# Editing a Two-Helix Minibinder Against a Lipocalin-Like Protein

The target is a lipocalin-like domain-containing protein from Flavobacteriaceae: MKNIKYLFVFLFSVLLSTSCNNDDDNSSDSNDSALIGSWEASDEDEGIEFSIMLTFNSNNSGTLVVESTFDGETETESDNFTWSTSGNKLTIQSSSEPPSILTYSISGNKLTITDEDGDPTILTKV

The starting binder is a 71-residue minibinder: SKYLIRLAIRLLIKAAQEGKRDEERVIRIVAFLLRKNNDKDEAEKVIEEGRRLLEEGNYSEALDIFEAYIL

Folding the sequences together gives this model.
């Protein structure tokens, strides 16, 4: 039995990266504007609601927001990061650690981020 | 994604270290995140040791064991 409850469908966005017939609009010096916006993954279990939201801004800055709700209290933690893209690679530099290079793809209102070990996280555009 | 989970845990531990959040609440959320990543028997060992370290004020050590487990 598959218990995948993490996906919330909100608003659709235009699939800009898929309009180029197998050739993405690959300007090696420009970041992928399809990432711009806010993307959220959330889960609920054991009386805890938890979410991660990534916001990518057009000035290459971004915000990571972690929100948890437990015992009727909601707490939020956030950090800033900078980002860039090259092909299907997303580089994120948070204030708390060295830069990380991730694989990403966008399909509809879904952003999939995969780390080096191939574990995907699917976020939904807000 | 191990990267996003690791960043989340780091933010939560930092909040506890800065006195913004109750340590018991933080460990319960960290436990939730660790349990989702598989091997429950090993996760429970890491959670219990991390909780003890947080109660002792050893935030850096607690973060080290959580991050080592995720890797």
């Amino acid at each position: 039995m598959k218990n995948i409850k993490y996906l919330f469908v909100f608003l659709f966005s235009v699939l800009l990266s898929t309009s180029c017939n197998n050739d993405d609009d690959n300007s090696s010096d420009s970041n992928d504007s399809a990432l711009i916006g806010s993307w959220e993954a959330s889960d609920e279990d054991e009386g805890i609601e938890f979410s991660i939201m990534l916001t990518f801004n057009s000035n290459n800055s971004g915000t990571l927001v972690v929100e948890s709700t437990f015992d009727g209290e909601t707490e939020t933690e956030s950090d800033n990061f900078t980002w860039s893209t090259s092909g299907n690679k997303l580089t994120i530099q948070s204030s708390s650690e060295p830069p990380s290079i991730l694989t990403y793809s966008i399909s509809g209102n879904k952003l999939t981020i995969t780390d080096e070990d191939g574990d995907p996280t699917i976020l939904t555009k807000v | 994604s191990k990267y996003l989970i690791r960043l989340a845990i780091r933010l939560l531990i930092k909040a506890a270290q800065e006195g913004k959040r109750d340590e018991e609440r933080v460990i319960r959320i960290v436990a939730f995140l660790l349990r989702k990543n598989n091997d429950k028997d090993e996760a429970e060992k890491v959670i219990e040791e991390g909780r003890r370290l947080l109660e002792e004020g050893n935030y850096s050590e607690a973060l080290d064991i959580f991050e080592a487990y995720i890797l």

Every structure here is a computed model, and every effect on binding is a prediction drawn from how well a structure prediction model rated the interface; nothing was measured.

## 1. L33A/R35Q

Both edits fall on the binder's helix 2. In the starting design, the first incumbent, L33 rests against the target's F50, a strand residue, and R35 forms a salt bridge with the target's E46.

The variant is much less likely to bind, by the model, so the incumbent stays. Neither A33 nor Q35 keeps a lasting contact with the target. A likely reason is that alanine is too small to replace leucine's greasy surface at F50, while glutamine has no charge to offer E46. The two losses can't be separated.

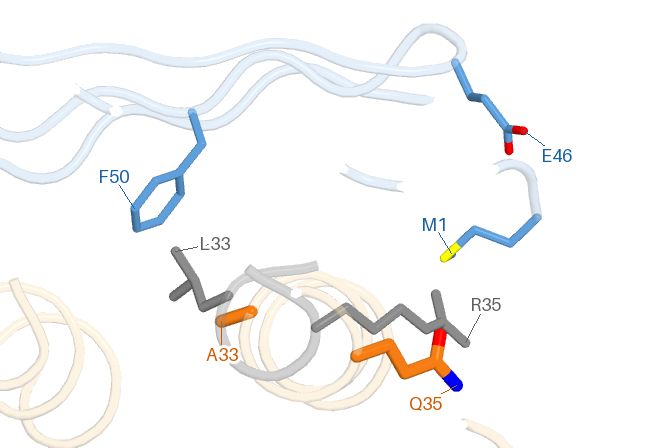
Close-up of L33A and R35Q near the target's E46 and F50, with the old side chains in gray, the new ones in orange and the target's residues in blue. These views use one predicted model apiece and draw its polar contacts as dashes; the text counts only contacts that most of the models share.

## 2. R6H/R25K/R28I

R6, on helix 1, has a salt bridge with the target's E97. On helix 2, R25 hydrogen-bonds to the backbone of F70 and E73, lies along F70 and E75, and pairs its charge with E75. R28 sits against F70.

No clear change in binding is predicted, and the incumbent stays. H6 still hydrogen-bonds to E97 and I28 still covers F70, but K25 makes only light contact with E73 and E75. The kept contacts may offset the lost ones, though the model doesn't show which edit matters.

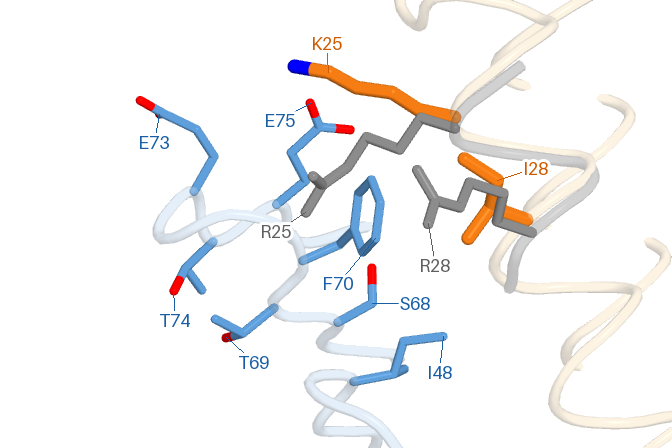
Close-up of R25K and R28I beside the target's F70, E73 and E75.

## 3. Y3F/A15G/R21I

Y3 and A15 are on helix 1, where Y3 lies against the target's I92, S100 and L102 and A15 touches E77. R21, in the loop between the helices, has salt bridges with E75 and E77 and a hydrogen bond to the backbone of T76.

This variant is expected to hurt binding, and the incumbent stays. The whole binder shifts in the model. F3 now meets L102 and D115, G15 scarcely reaches E77, and I21 touches E77 without any charge pairing. R25 also loses its salt bridge with E75. Less positive charge facing these acids is a plausible cause, but the shift blurs the role of each edit.

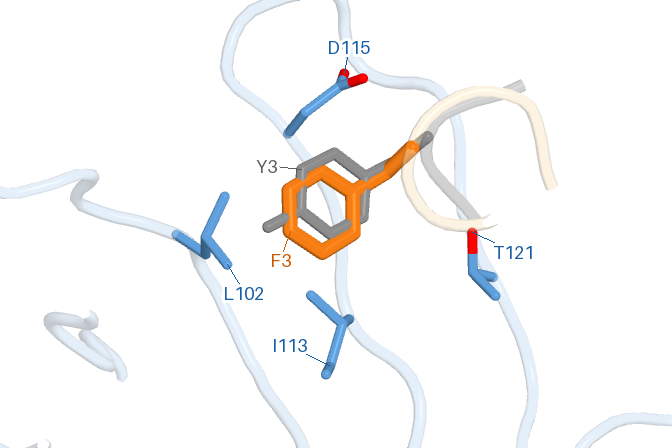
Close-up of Y3F near the target's L102, I113, D115 and T121, with the old binder laid onto the new pose.

## 4. R6Q/R21K

The incumbent's R6 pairs with the target's E97, and the loop residue R21 pairs with E75 and E77 while hydrogen-bonding to the backbone of T76. This variant makes one neutral and one charge-preserving change.

The model gives it a large predicted loss, and the incumbent stays. Q6 has no lasting contact with the target. K21 keeps both salt bridges but not the hydrogen bond to T76. On helix 1, R10 picks up a salt bridge with E97, so that acid is still answered. The contacts don't explain so large a drop.

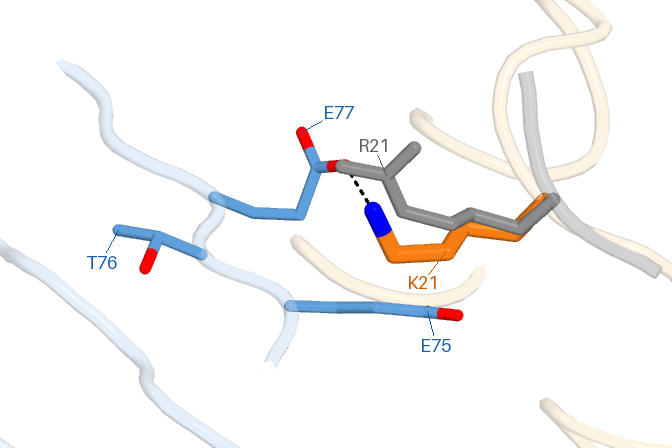
Close-up of R21K facing the target's E75, T76 and E77.

## 5. R6K/L11R

Both residues are on helix 1. R6 has its salt bridge with the target's E97, and L11 sits against L64, E77, S78 and D79.

The variant is less likely to bind, by the model, and the incumbent stays. K6 loses touch with the target, although R10 again pairs with E97. R11 gains a salt bridge with E77 but gives up L64. One possible reading is that the new charge pair doesn't repay the loss of leucine's contact with a greasy neighbor.

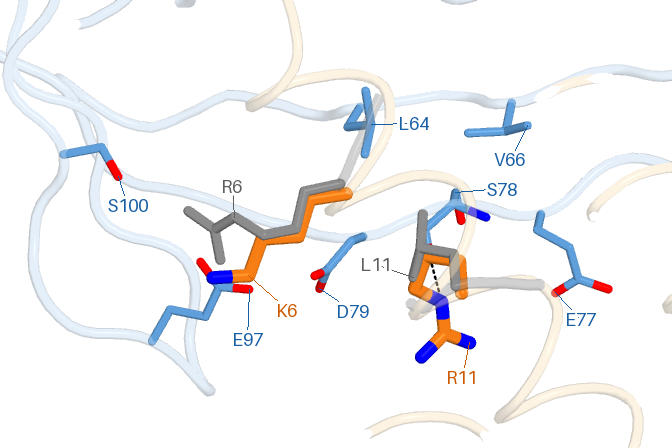
Close-up of R6K and L11R near the target's L64, E77, D79 and E97.

## 6. L7T/L11Q/K36Y

On helix 1, L7 rests on the target's L64 and E97, and L11 on L64, E77, S78 and D79. At the end of helix 2, K36 touches Y6 and forms a salt bridge with D43.

A large loss is predicted, and the incumbent stays. The model can't place this variant dependably on the target, so there are no new contacts to read. Two leucines have become polar and a positive charge has gone, which probably weakens both helices' hold. Which edit does the most harm is unknown.

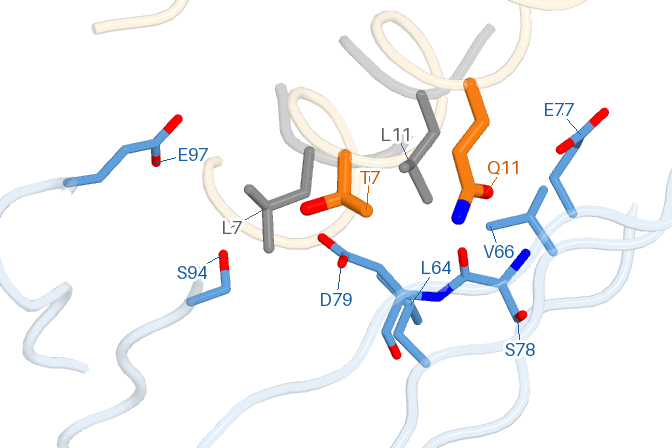
Close-up of L7T and L11Q around the target's L64, E77, D79 and E97.

## 7. F32Y/L33F/K36H

All three edits are on helix 2. F32 nestles among the target's D43, D45, I48 and F50, L33 also meets F50, and K36 has its salt bridge with D43.

The variant is far less likely to bind, by the model, and the incumbent stays. Y32 hydrogen-bonds to D43 but no longer touches I48. F33 still meets F50, while H36 makes only slight contact with K5 and D45. Losing lysine's firm positive charge beside D43 may contribute, as may crowding from the larger F33.

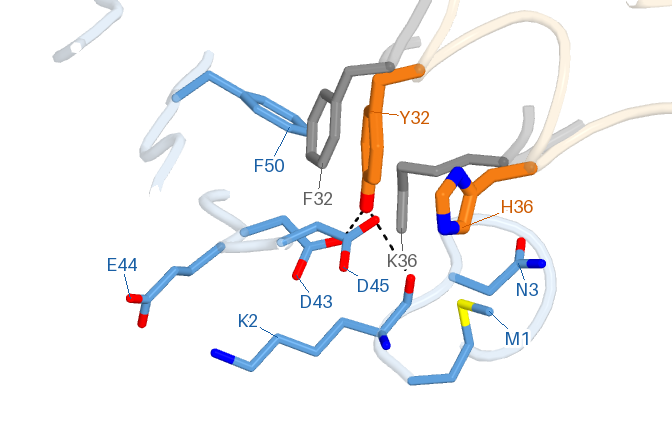
Close-up of F32Y and K36H near the target's D43, D45 and F50.

## 8. R28A/N37K

R28, on helix 2, lies against the target's F70. N37, in the loop after that helix, has no lasting contact with the target.

This variant is more likely to bind, by the model. It becomes the incumbent, and both edits carry forward. A28 still touches F70, and K37 remains clear of the target. Elsewhere, R10 gains a salt bridge with E97 and R25 a hydrogen bond to S68. Perhaps the small alanine suits F70 without burying a charge, but the two edits weren't tested apart.

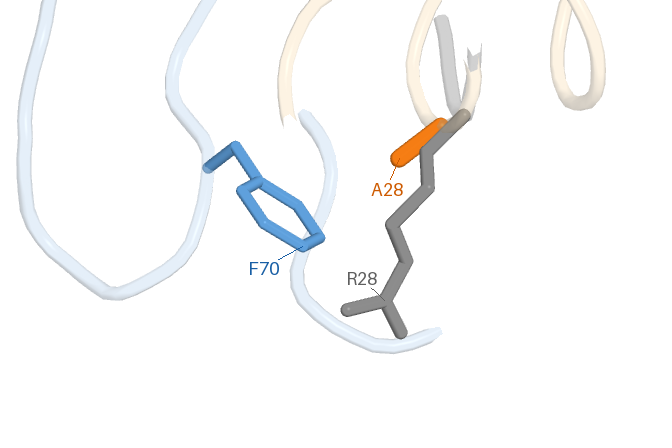
Close-up of R28A against the target's F70.

## 9. R6L/L7E/R25H

On helix 1, R6 has a salt bridge with the target's E97 and L7 sits on L64. On helix 2, R25 hydrogen-bonds to S68 and to the backbone of S68, F70 and E73, rests on F70 and E75, and pairs with E75.

A further gain is predicted, so this variant is the new incumbent and all three edits are kept. L6 makes no lasting contact, but R10 still serves E97. E7 stays on L64, though close to the like-charged D79. H25 lies along F70 and E73 and hydrogen-bonds to E73, while R21 trades its salt bridge with E75 for a hydrogen bond to S68. The contacts don't clearly explain the gain.

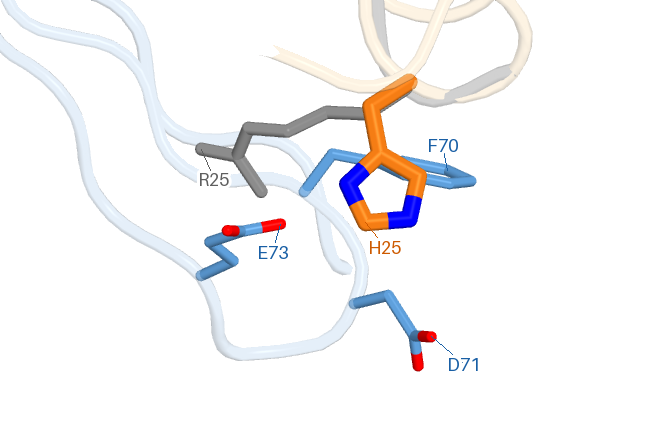
Close-up of R25H near the target's F70, D71 and E73, with the old binder laid onto the new pose.

## 10. F32L/L33V

These neighbors are on helix 2. F32 contacts the target's D43, E44, D45, I48 and F50, and L33 contacts F50.

The model predicts a large loss, and the incumbent stays. L32 keeps only D45 from that set of five, while V33 still reaches F50. The likely reason is size: leucine lacks the broad aromatic ring that lets phenylalanine span this patch. Valine's smaller bulk may add to the harm.

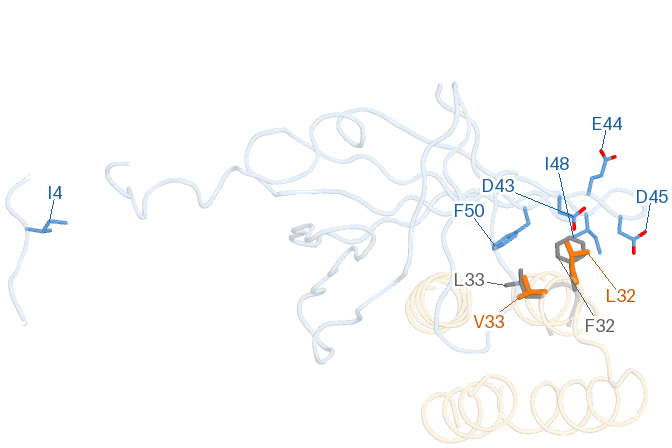
Close-up of F32L and L33V near the target's D43, D45, I48 and F50.

## 11. L11R/F32D

L11, on helix 1, now touches the target's E77, S78 and D79. F32, on helix 2, covers D43, E44, D45, I48 and F50.

This variant is much less likely to bind, by the model, and the incumbent stays. No dependable placement on the target emerges, so the new side chains can't be assigned contacts. F32D offers a plausible reason, since it puts a negative charge among the target's own acids and removes a large greasy ring.

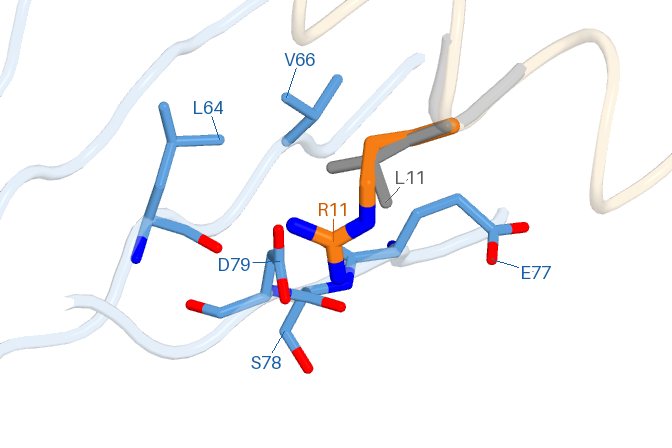
Close-up of L11R near the target's L64, E77, S78 and D79, with the variant laid onto the earlier design's pose.

## 12. K2S/H25Y/F32Y

K2, at the start of helix 1, hydrogen-bonds to the target's D115 through its backbone and lies against D115 and D117. On helix 2, H25 contacts F70 and E73, with a hydrogen bond to E73, and F32 fills its patch from D43 to F50.

The edits are expected to hurt, and the incumbent stays. The pose shifts. S2 keeps its backbone hydrogen bond but not the contact with D117. Y25 hydrogen-bonds to S68 and its backbone, and Y32 hydrogen-bonds to D43 while still touching I48 and F50. Losing lysine's positive charge near D115 and D117 may outweigh the added hydrogen bonds.

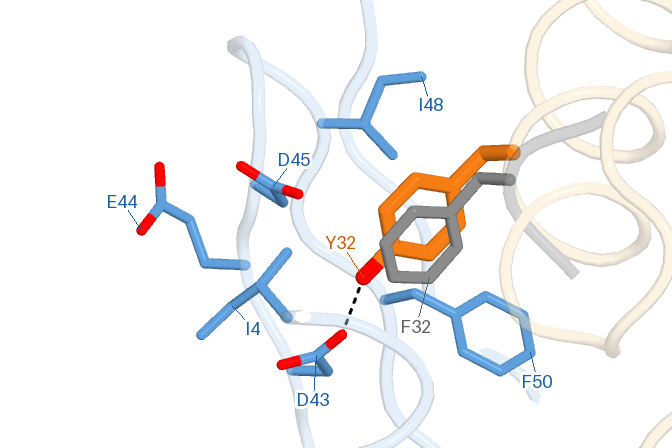
Close-up of F32Y near the target's D43, D45, I48 and F50.

## 13. L4Y/R10K/A15R

All three are on helix 1. L4 rests on the target's L54 and T121, R10 has contact and a salt bridge with E97, and A15 sits by E77.

A large loss is predicted, and the incumbent stays. The model finds no trustworthy pose for this variant. R10K preserves charge, whereas L4Y and A15R both add considerable bulk, so crowding is a reasonable suspicion. Without a pose, it remains only that.

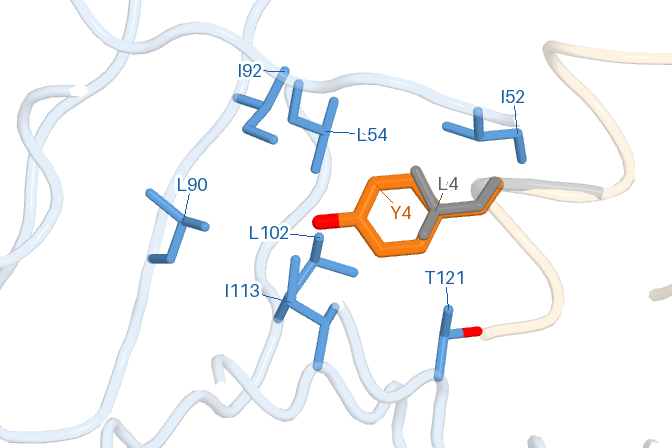
Close-up of L4Y near the target's L54, I92, L102 and T121, with the variant laid onto the earlier design's pose.

## 14. Y3F/H25F/A28R

Y3, on helix 1, lies against the target's I92, S100 and L102 and hydrogen-bonds to D115 through its backbone. On helix 2, H25 touches F70 and E73, with a hydrogen bond to E73, and A28 touches F70.

The variant is less likely to bind, by the model, and the incumbent stays. F3 keeps every contact of Y3, and R28 still meets F70. F25 reaches S68, F70, E73 and E75, but its side chain can't hydrogen-bond to E73, which may be part of the cost. The return of arginine at 28 could matter too.

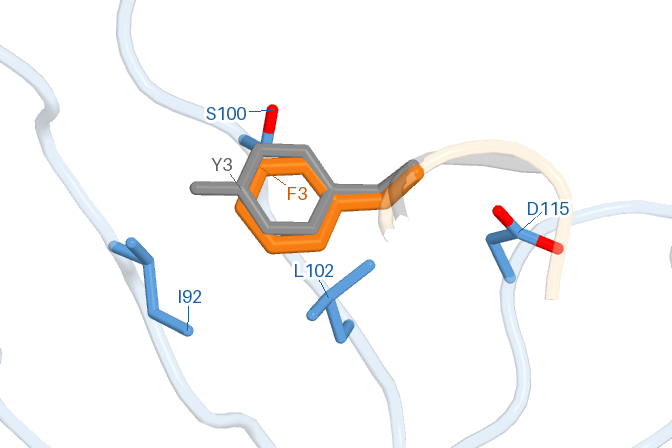
Close-up of Y3F near the target's I92, S100, L102 and D115.

## 15. K20R/R21I/I29V

K20 and R21 are in the loop between the helices. K20 makes slight contact with the target's E75, while R21 touches S68 and E75 and hydrogen-bonds to S68 and its backbone. On helix 2, I29 rests on F50, S68 and F70.

The model predicts a gain, so this variant becomes the incumbent with all three edits. R20 forms a salt bridge with E77, I21 lies against E75 and E77, and V29 keeps F50 and S68. Perhaps R20 now supplies the positive charge that this acidic edge favors, making arginine at 21 less necessary.

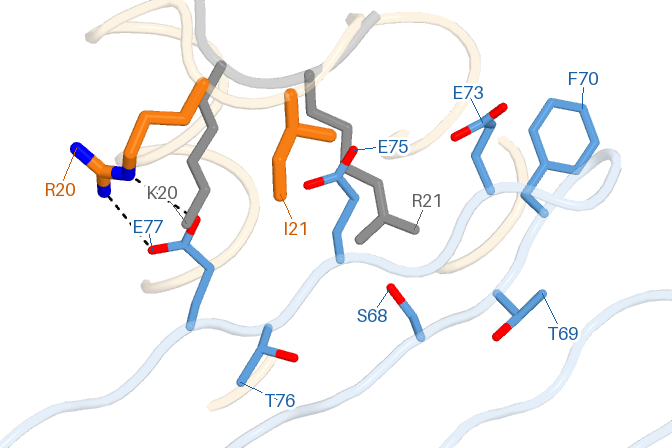
Close-up of K20R and R21I near the target's S68, E75 and E77.

## 16. Y3F/K14R

Both edits are on helix 1. Y3 contacts the target's I92, S100 and L102, with its backbone hydrogen-bonded to D115. K14 has no lasting contact with the target.

Predicted binding is about level, so the incumbent stays. F3 repeats all of Y3's contacts, and R14 adds a hydrogen bond to the backbone of S78. The aromatic ring seems to do most of the work at position 3, as its contacts survive without the hydroxyl.

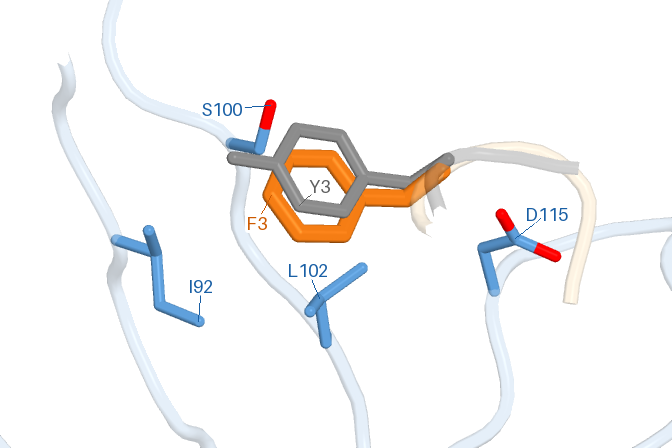
Close-up of Y3F near the target's I92, S100, L102 and D115.

## 17. Y3F/I21R

Y3 has the same contacts as before on helix 1, and the loop residue I21 rests on the target's E75 and E77.

This variant is expected to hurt, and the incumbent stays. F3 again keeps all its contacts, but R21 touches only E75 and forms no salt bridge. With R20 already beside it, a second arginine may bring more repulsion than benefit, although Y3F wasn't tested alone.

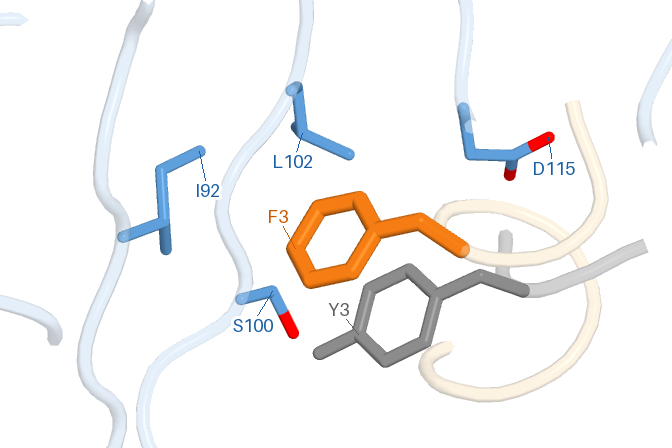
Close-up of Y3F near the target's I92, S100, L102 and D115.

## The final design

The best design is the variant from trial 15, which carries R6L/L7E/K20R/R21I/R25H/R28A/I29V/N37K: SKYLILEAIRLLIKAAQEGRIDEEHVIAVVAFLLRKKNDKDEAEKVIEEGRRLLEEGNYSEALDIFEAYIL

By the model, it is far more likely to bind than the starting design, and its predicted interface is confident.

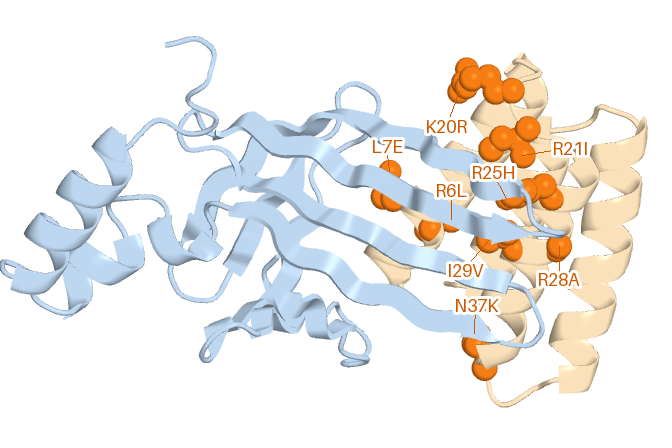
The whole final complex, with the target in pale blue, the binder in pale orange and the side chains that differ from the start as orange spheres.

## What this target wants from a binder

The predictions favor a greasy center ringed by positive charge. On helix 2, F32 is the steadiest lesson: every variant with tyrosine, leucine or aspartate there lost ground, though always alongside other edits. A large, nonpolar aromatic suits the patch around I48 and F50. Next to it, keep leucine at 33, since alanine, valine and phenylalanine all appeared in large predicted losses. K36 is worth keeping for its salt bridge with D43.

On helix 1, L4 and L11 are best left as leucines, and an aromatic ring belongs at position 3, where phenylalanine keeps tyrosine's contacts. R10 answers E97, which may be why R6 could become leucine. Position 7 tolerates glutamate in the best design, despite D79 nearby.

Near E75 and E77, the best combination is arginine at 20 with isoleucine at 21. Isoleucine at 21 did worse in an earlier variant that still had lysine at 20, so the pairing may matter. Facing F70 and S68, histidine at 25, alanine at 28 and valine at 29 fit the best design, but none was proved alone.

What to avoid, by these predictions, is a negative charge at 32, polar replacements for the buried leucines, and extra bulk at positions 4 and 15. Most of these edits were tested in company, so they are better treated as strong hints than as rules.